Q: The target is an HTH gntR-type domain-containing protein from Lachnospiraceae: MNKKLEIIINFKTSVPFYEQIVNQIKASILNRELDDGELLPSVRTLAKELEISILTVQKAFESLRQEGIIESVVGKGNYVKYDYIHKIEDEDIQSFESRIESIVREAKKRNLSENELINLVRLFYCD

The starting design is a 68-residue minibinder: VPALRGRRYSRAELVRLFMRAQREFAARQRAAGRPYGPRELERRFDESPEGRAFLEAFDAVDEAERRQ

Folding the sequences together gives this model.
Amino acid sequence: MNKKLEIIINFKTSVPFYEQIVNQIKASILNRELDDGELLPSVRTLAKELEISILTVQKAFESLRQEGIIESVVGKGNYVKYDYIHKIEDEDIQSFESRIESIVREAKKRNLSENELINLVRLFYCD
Amino acid sequence: VPALRGRRYSRAELVRLFMRAQREFAARQRAAGRPYGPRELERRFDESPEGRAFLEAFDAVDEAERRQ
């Protein structure tokens, strides 16, 4: 299984860049692409890879630290906080059915068939 | 922006100060007829004396954290 962090900045939306980073890191934790205790890229590395301001990444990481999602370890960097993943999994179980309902509703609006949706689910389960 | 260089700030304090400074910078640009979009605003702020001072301040925090 590839547990590599991937972030893609949308420059055409009104969502602030730092918030896009925050949301995508949370999503990576939720979908198991980041594990408990995993080391995040440095601020400078991430800013370089995303071609955005170091200051924006500093804000994103500070937001994540304030929410308890990551922890800074002196001399080591920023790690995914162990108890946040456990906490998010508990909350996510209750909201999971609601998210599925929303996805199905959106798929129906776009005329995506049941089989097409199921095939997408199977693809993500496979890798 | 000499005040940033002569005082130690926590990372959280620096982020708060940075966000305020960037908002004020954006407001000044709009008042001058330059309502930059988010990407250009970031670039312009980072290249400004204020932006450079914040980059240096974050470097100083990083150095201080290594010594602890």

Where do they meet?

A: The binder's three helices cover a mostly helical site. There the target offers hydrophobic Phe11, Phe17, Ile54 and Leu55, polar Ser53, Thr56 and Gln58, and charged Arg44, Glu51, Lys59 and Glu62. All structures and outcomes here are computed, not measured.

Q: Trial 1 makes F45Y and D59N. Binder Phe45 rests on target Leu55, and binder Asp59 forms a salt bridge with target Arg44. Do these mutations make a better binder?

A: No, a worse one is predicted, so the start remains the working design. Tyr45 still meets Leu55, while Asn59 hydrogen-bonds to Arg44. The cost could be the lost charge pairing, a hydroxyl near a hydrophobic patch, or both.

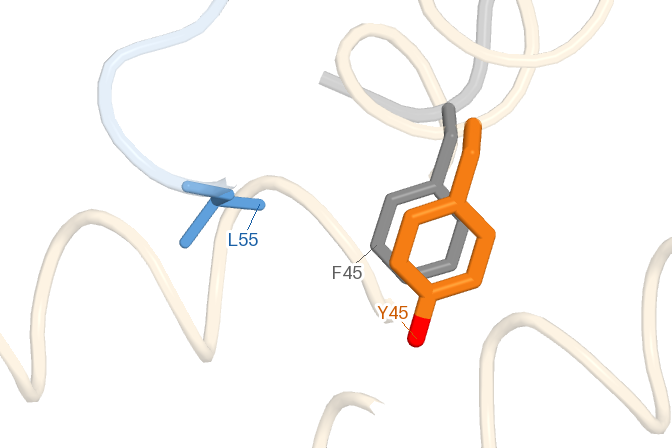
F45Y beside target Leu55, with the old side chain gray, the new one orange and the target's residue blue. The close-ups each come from a single predicted structure, whose polar contacts are dashed; a bond that most other predictions lack is treated as absent in the text.

Q: Trial 2 pairs A12R with D59E. Binder Ala12 grazes target Glu62 and Gln66, and binder Asp59 pairs with target Arg44. How does the interaction change?

A: It is predicted to diminish. Arg12 gains a salt bridge to Glu62 and Glu59 keeps the one to Arg44, so the contacts don't explain the decline.

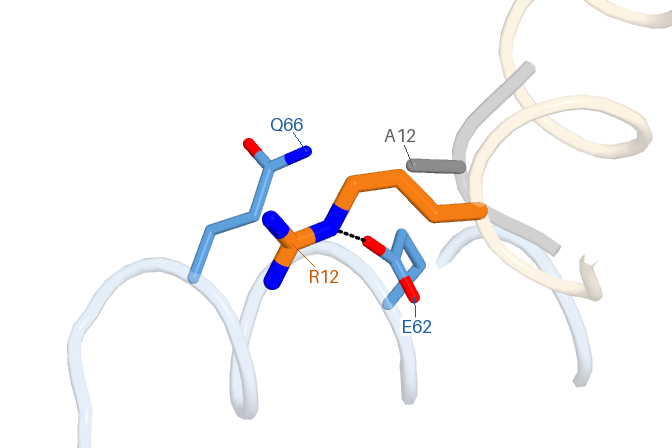
A12R with target Glu62 and Gln66.

Q: Trial 3 makes M19Q and Q22Y. Binder Met19 lies against target Lys59, while binder Gln22 has no lasting contact. Does the pair strengthen or weaken the complex?

A: It strengthens the modelled complex, and both mutations enter the working design. Gln19 stays against Lys59, which binder Phe18 now also reaches, and Tyr22 finds no regular partner. A polar side chain may suit the lysine's surroundings better, but neither mutation can be credited alone.

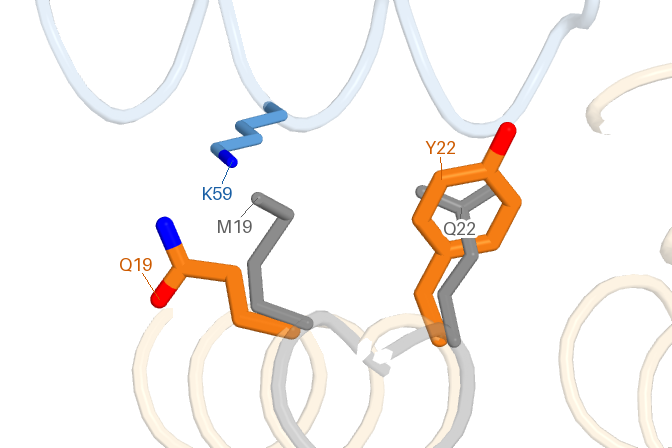
M19Q and Q22Y with target Lys59.

Q: Trial 4 is E42T. Binder Glu42 sits against target Phe17 and Ser53, hydrogen-bonding to the target's Ser53 backbone and Thr56. Is binding lost?

A: Yes, predicted binding declines sharply, and the binder can't be placed reliably. Threonine is probably too short to reach those hydrogen-bond partners, and it lacks the carboxylate.

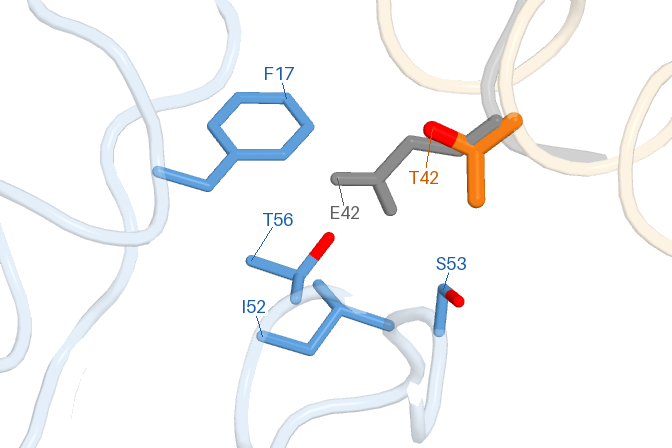
E42T laid onto the earlier design's pose, with target Phe17, Ile52, Ser53 and Thr56.

Q: Trial 5 combines A12G and F18A. Binder Ala12 skims target Glu62, and binder Phe18 covers target Leu55 and Lys59. What does this do to affinity?

A: It greatly reduces predicted affinity. Gly12 still skims Glu62, but Ala18 loses touch with the target, although binder Val15 and Asp46 gain packing against target Gln58 and Ser53, respectively. Removing the ring plausibly leaves a gap, and glycine may also loosen the first helix.

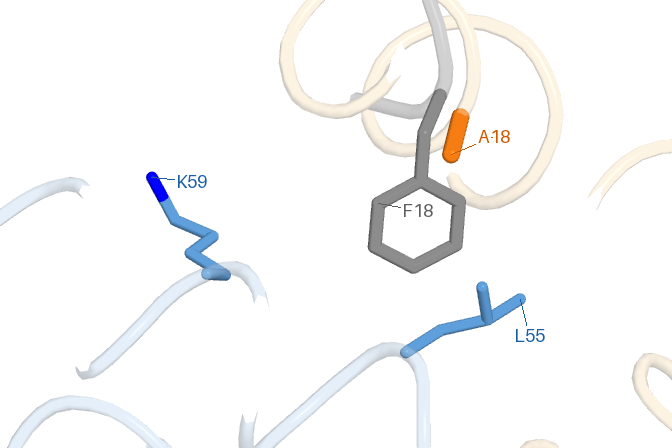
F18A with target Leu55 and Lys59.

Q: Trial 6 is D46E, in the second helix, where binder Asp46 hydrogen-bonds to target Ser53. How would it fare against the working design?

A: Far worse, by prediction. Glu46 keeps the hydrogen bond and adds packing against Ser53, so the contacts offer no clear reason.

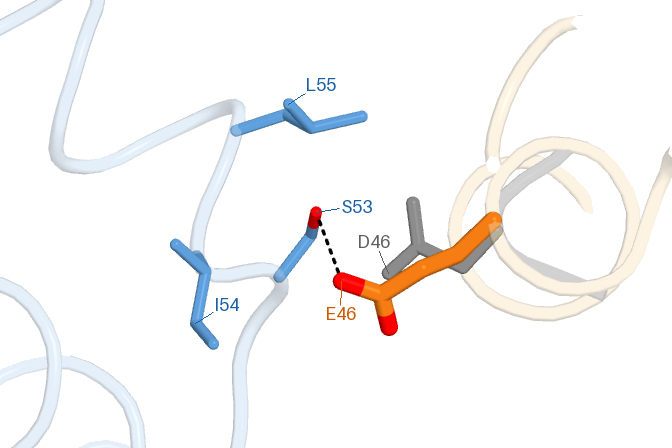
D46E with target Ser53, Ile54 and Leu55.

Q: Trial 7 is Q19D. Binder Gln19 leans on target Lys59. Does this make a better binder?

A: Yes, it is predicted to, and Asp19 joins the working design. It forms a salt bridge with Lys59, suggesting that a negative charge suits this spot better than a neutral amide.

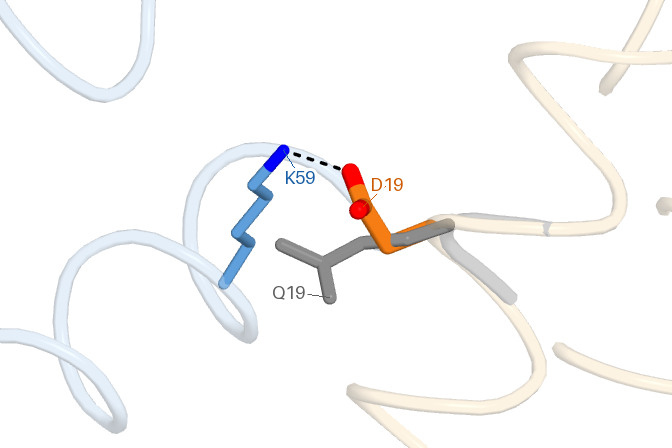
Q19D with target Lys59.

Q: Trial 8 makes V15K and D59E. Binder Val15 nestles against target Lys59 and Glu62, and binder Asp59 pairs with target Arg44. How is the interaction altered?

A: The computed interaction is greatly diminished, with no dependable bound arrangement. Lys15 may crowd the site and repel Lys59, though the longer Glu59 could contribute too.

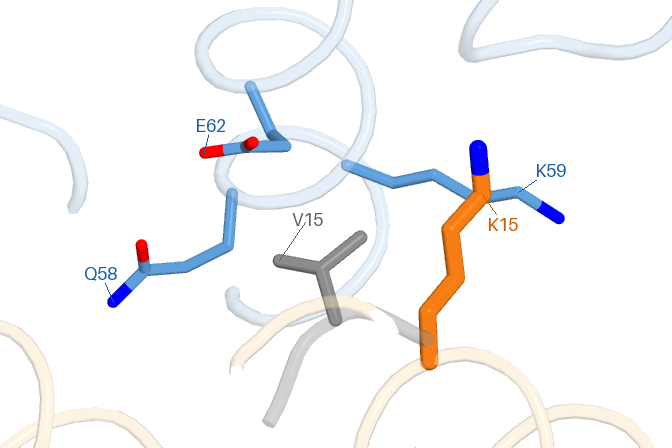
V15K with target Gln58, Lys59 and Glu62.

Q: Trial 9 puts F58H and E65Y in the third helix. Binder Phe58 presses on target Leu55 and Gln58, while binder Glu65 brushes target Val74 and Gly75. Is the complex strengthened or weakened?

A: Greatly weakened in the prediction, which leaves the binder's position uncertain. Smaller, more polar histidine may cover Leu55 poorly, but its effect can't be separated from that of Tyr65.

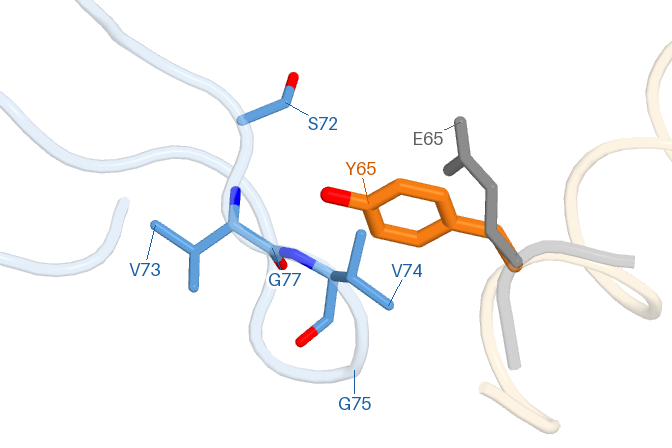
E65Y with target Ser72, Val73, Val74, Gly75 and Gly77.

Q: Trial 10 returns to D46E, now with Asp19 in the binder. Binder Asp46 still hydrogen-bonds to target Ser53. Is binding lost?

A: Yes, predicted binding declines. Glu46 hydrogen-bonds to Ser53, lies against it and also bonds to the backbone of target Ile54. These contacts look favorable and leave the loss unexplained.

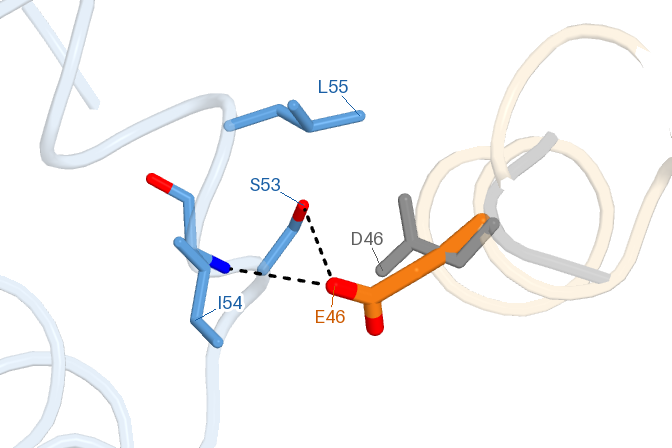
D46E beside target Ser53, Ile54 and Leu55.

Q: Trial 11 combines R11K with D46E. Binder Arg11 hydrogen-bonds to target Gln58 and sits near the like charge of target Arg65, while binder Asp46 bonds to target Ser53. What happens to affinity?

A: Predicted affinity rises, and the working design takes both mutations. Lys11 only brushes target Gln58 and Glu62. Glu46 lies along target Ser53, Ile54 and Leu55, hydrogen-bonding to the backbone of Ile54 and Leu55, and binder Asp19 adds packing against target Lys59.

Only R11K separates this from trial 10, so lysine helps when Glu46 is present. It may ease repulsion from Arg65 and let the glutamate settle against the backbone. Whether it would help without Glu46 is unknown.

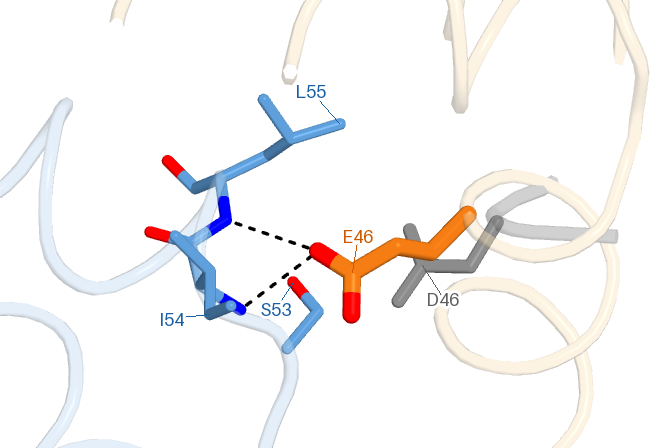
D46E and target residues Ser53, Ile54 and Leu55.

Q: Trial 12 makes R39H and F58T. Binder Arg39 lies across target Phe11 and Phe17 and forms a salt bridge with target Glu51. Binder Phe58 covers target Leu55 and Gln58. How would this compare with the working design?

A: It is expected to fare far worse, and no trustworthy placement emerges. Histidine lacks arginine's reach and dependable charge, and threonine offers much less hydrophobic surface than phenylalanine, so either could be responsible.

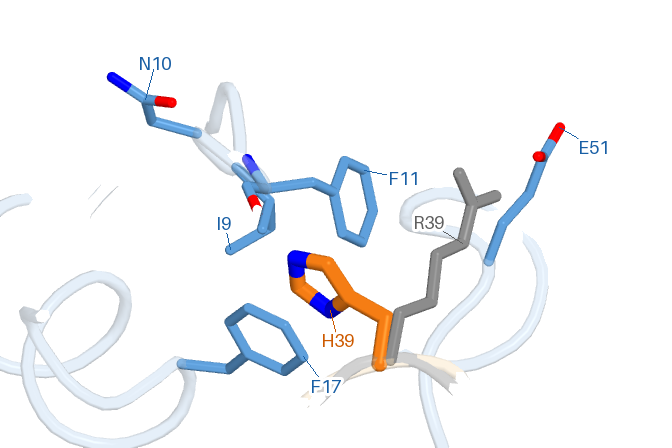
R39H laid onto the earlier design's pose, with target residues including Phe11, Phe17 and Glu51.

Q: Trial 13 pairs R39A with G51F. Binder Arg39 engages target Phe11, Phe17 and Glu51, and binder Gly51 just reaches target Leu55. Is this a better binder?

A: No, a much worse one is predicted, without a clear binding mode. Alanine can't supply the salt bridge or span the aromatic rings, and a bulky Phe51 may not fit where glycine sits.

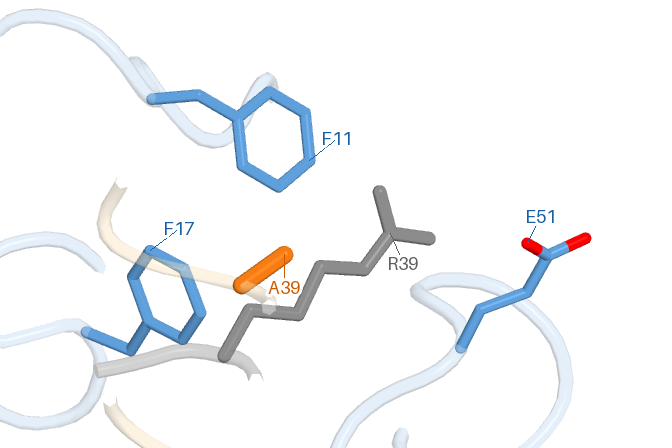
R39A with target Phe11, Phe17 and Glu51.

Q: Trial 14 makes D19T and E42G. Binder Asp19 pairs with target Lys59, and binder Glu42 engages target Phe17, Ser53 and Thr56. How does the interaction respond?

A: It is predicted to diminish severely, leaving the new contacts uncertain. Both carboxylates disappear, presumably taking their salt bridge and hydrogen bonds with them, and glycine may destabilize the second helix.

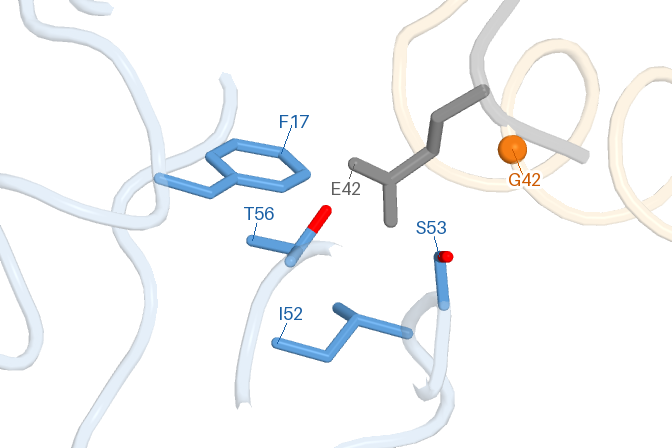
E42G with target Phe17, Ile52, Ser53 and Thr56.

Q: Trial 15 makes F54Y and F58Y. Both binder phenylalanines touch target Leu55, and Phe58 also meets target Gln58. Do tyrosines strengthen or weaken the complex?

A: They weaken the modelled complex greatly, and its geometry becomes unreliable. Each ring gains only a hydroxyl, which suggests that at least one position has no room or no partner for a polar group.

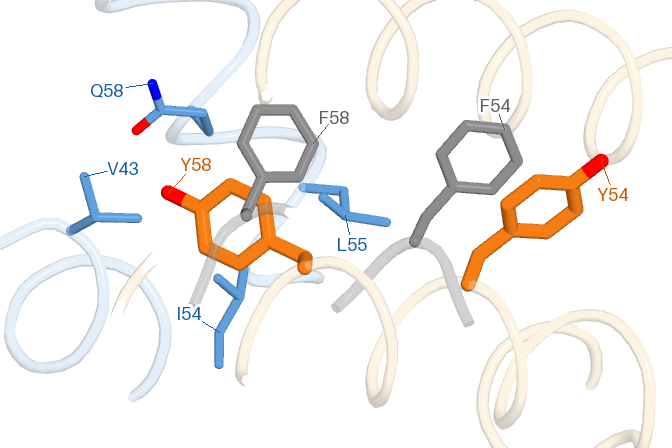
F54Y and F58Y with target Val43, Ile54, Leu55 and Gln58.

Q: Trial 16 combines F58N and D59T. Binder Phe58 rests on target Leu55 and Gln58, and binder Asp59 pairs with target Arg44. Is binding lost?

A: Yes, computed binding falls steeply, with no settled position for the binder. Giving up an aromatic surface and a negative charge together probably loosens the third helix's hold.

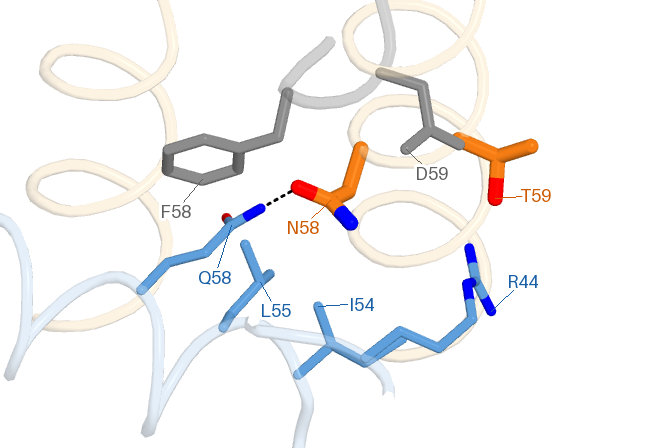
F58N and D59T with target Arg44, Ile54, Leu55 and Gln58.

Q: Trial 17 makes K11H and E42Y. Binder Lys11 grazes target Gln58 and Glu62, while binder Glu42 meets target Phe17, Ser53 and Thr56. What does the pair do to affinity?

A: It sharply reduces predicted affinity. His11 rests against target Arg65, and Tyr42 touches Ser53 without the glutamate's hydrogen bonds. Binder Glu46 and Phe54 lose their packing against target Ile54 and Leu55, respectively. Binder Arg39, Asp62 and Glu65 gain hydrogen bonds to the target's Glu51 backbone, Gln58 and Ser72, in that order, but these apparently don't compensate.

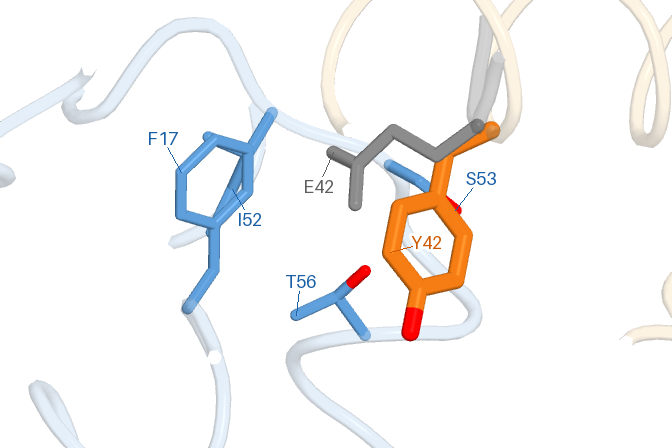
E42Y with target Phe17, Ile52, Ser53 and Thr56.

Q: Trial 18 pairs K11D with E65L. Binder Lys11 lightly contacts target Gln58 and Glu62, and binder Glu65 skims target Val74. How would this fare relative to the working design?

A: Far worse, according to the prediction, and the binder has no reliable placement. Such light contacts hardly explain so large a loss, though Asp11 might be repelled by Glu62.

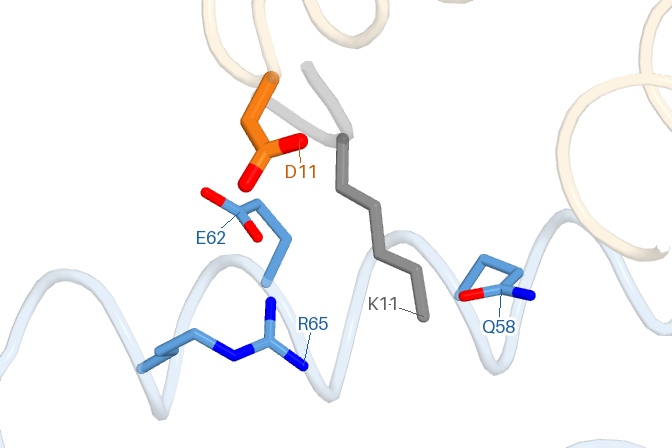
K11D laid onto the earlier design's pose, with target Gln58, Glu62 and Arg65.

Q: Trial 19 is E42Y alone. Binder Glu42 touches target Phe17 and Ser53 and hydrogen-bonds to the target's Ser53 backbone and Thr56. Does tyrosine make a better binder?

A: No, a far worse one is predicted, with no convincing bound structure. This mutation is thus damaging without K11H, probably because a bulky ring can't reproduce the carboxylate's hydrogen bonds.

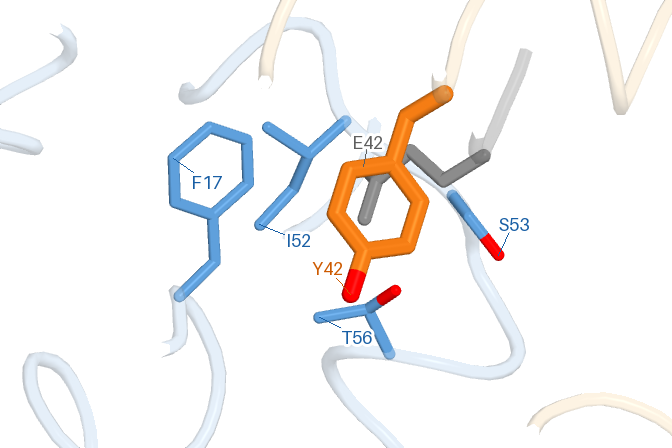
E42Y beside target Phe17, Ile52, Ser53 and Thr56.

Q: Which design is best overall?

A: The one from trial 11, which differs from the start by R11K, M19D, Q22Y and D46E. It is predicted to bind far better than the start, with a confidently modelled interface. Its sequence is: VPALRGRRYSKAELVRLFDRAYREFAARQRAAGRPYGPRELERRFEESPEGRAFLEAFDAVDEAERRQ

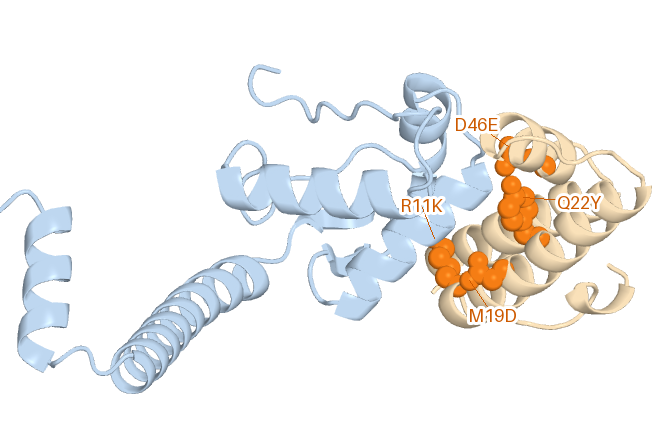
The whole final complex, with the target pale blue, the binder pale orange and side chains that differ from the start as orange spheres.

Q: What does this target want from a binder?

A: The predictions favor a hydrophobic cluster around target Leu55, built from binder Phe18, Phe45, Phe54, Leu55 and Phe58, with compact Val15 nearby. In the second helix, they favor Arg39 spanning target Phe11, Phe17 and Glu51, and Glu42 hydrogen-bonding to the target's Ser53 backbone and Thr56. Binder Asp19 and Asp59 complement target Lys59 and Arg44. Binder Glu46, bonded to the target's backbone, is favored only alongside Lys11.

They argue most directly against replacing binder Glu42. Variants that shrink the phenylalanines or make them polar, replace Arg39 or Asp59, or put lysine at binder position 15 or aspartate at 11 also fare worse, though that evidence comes from paired mutations. An added contact is not enough by itself to improve predicted binding.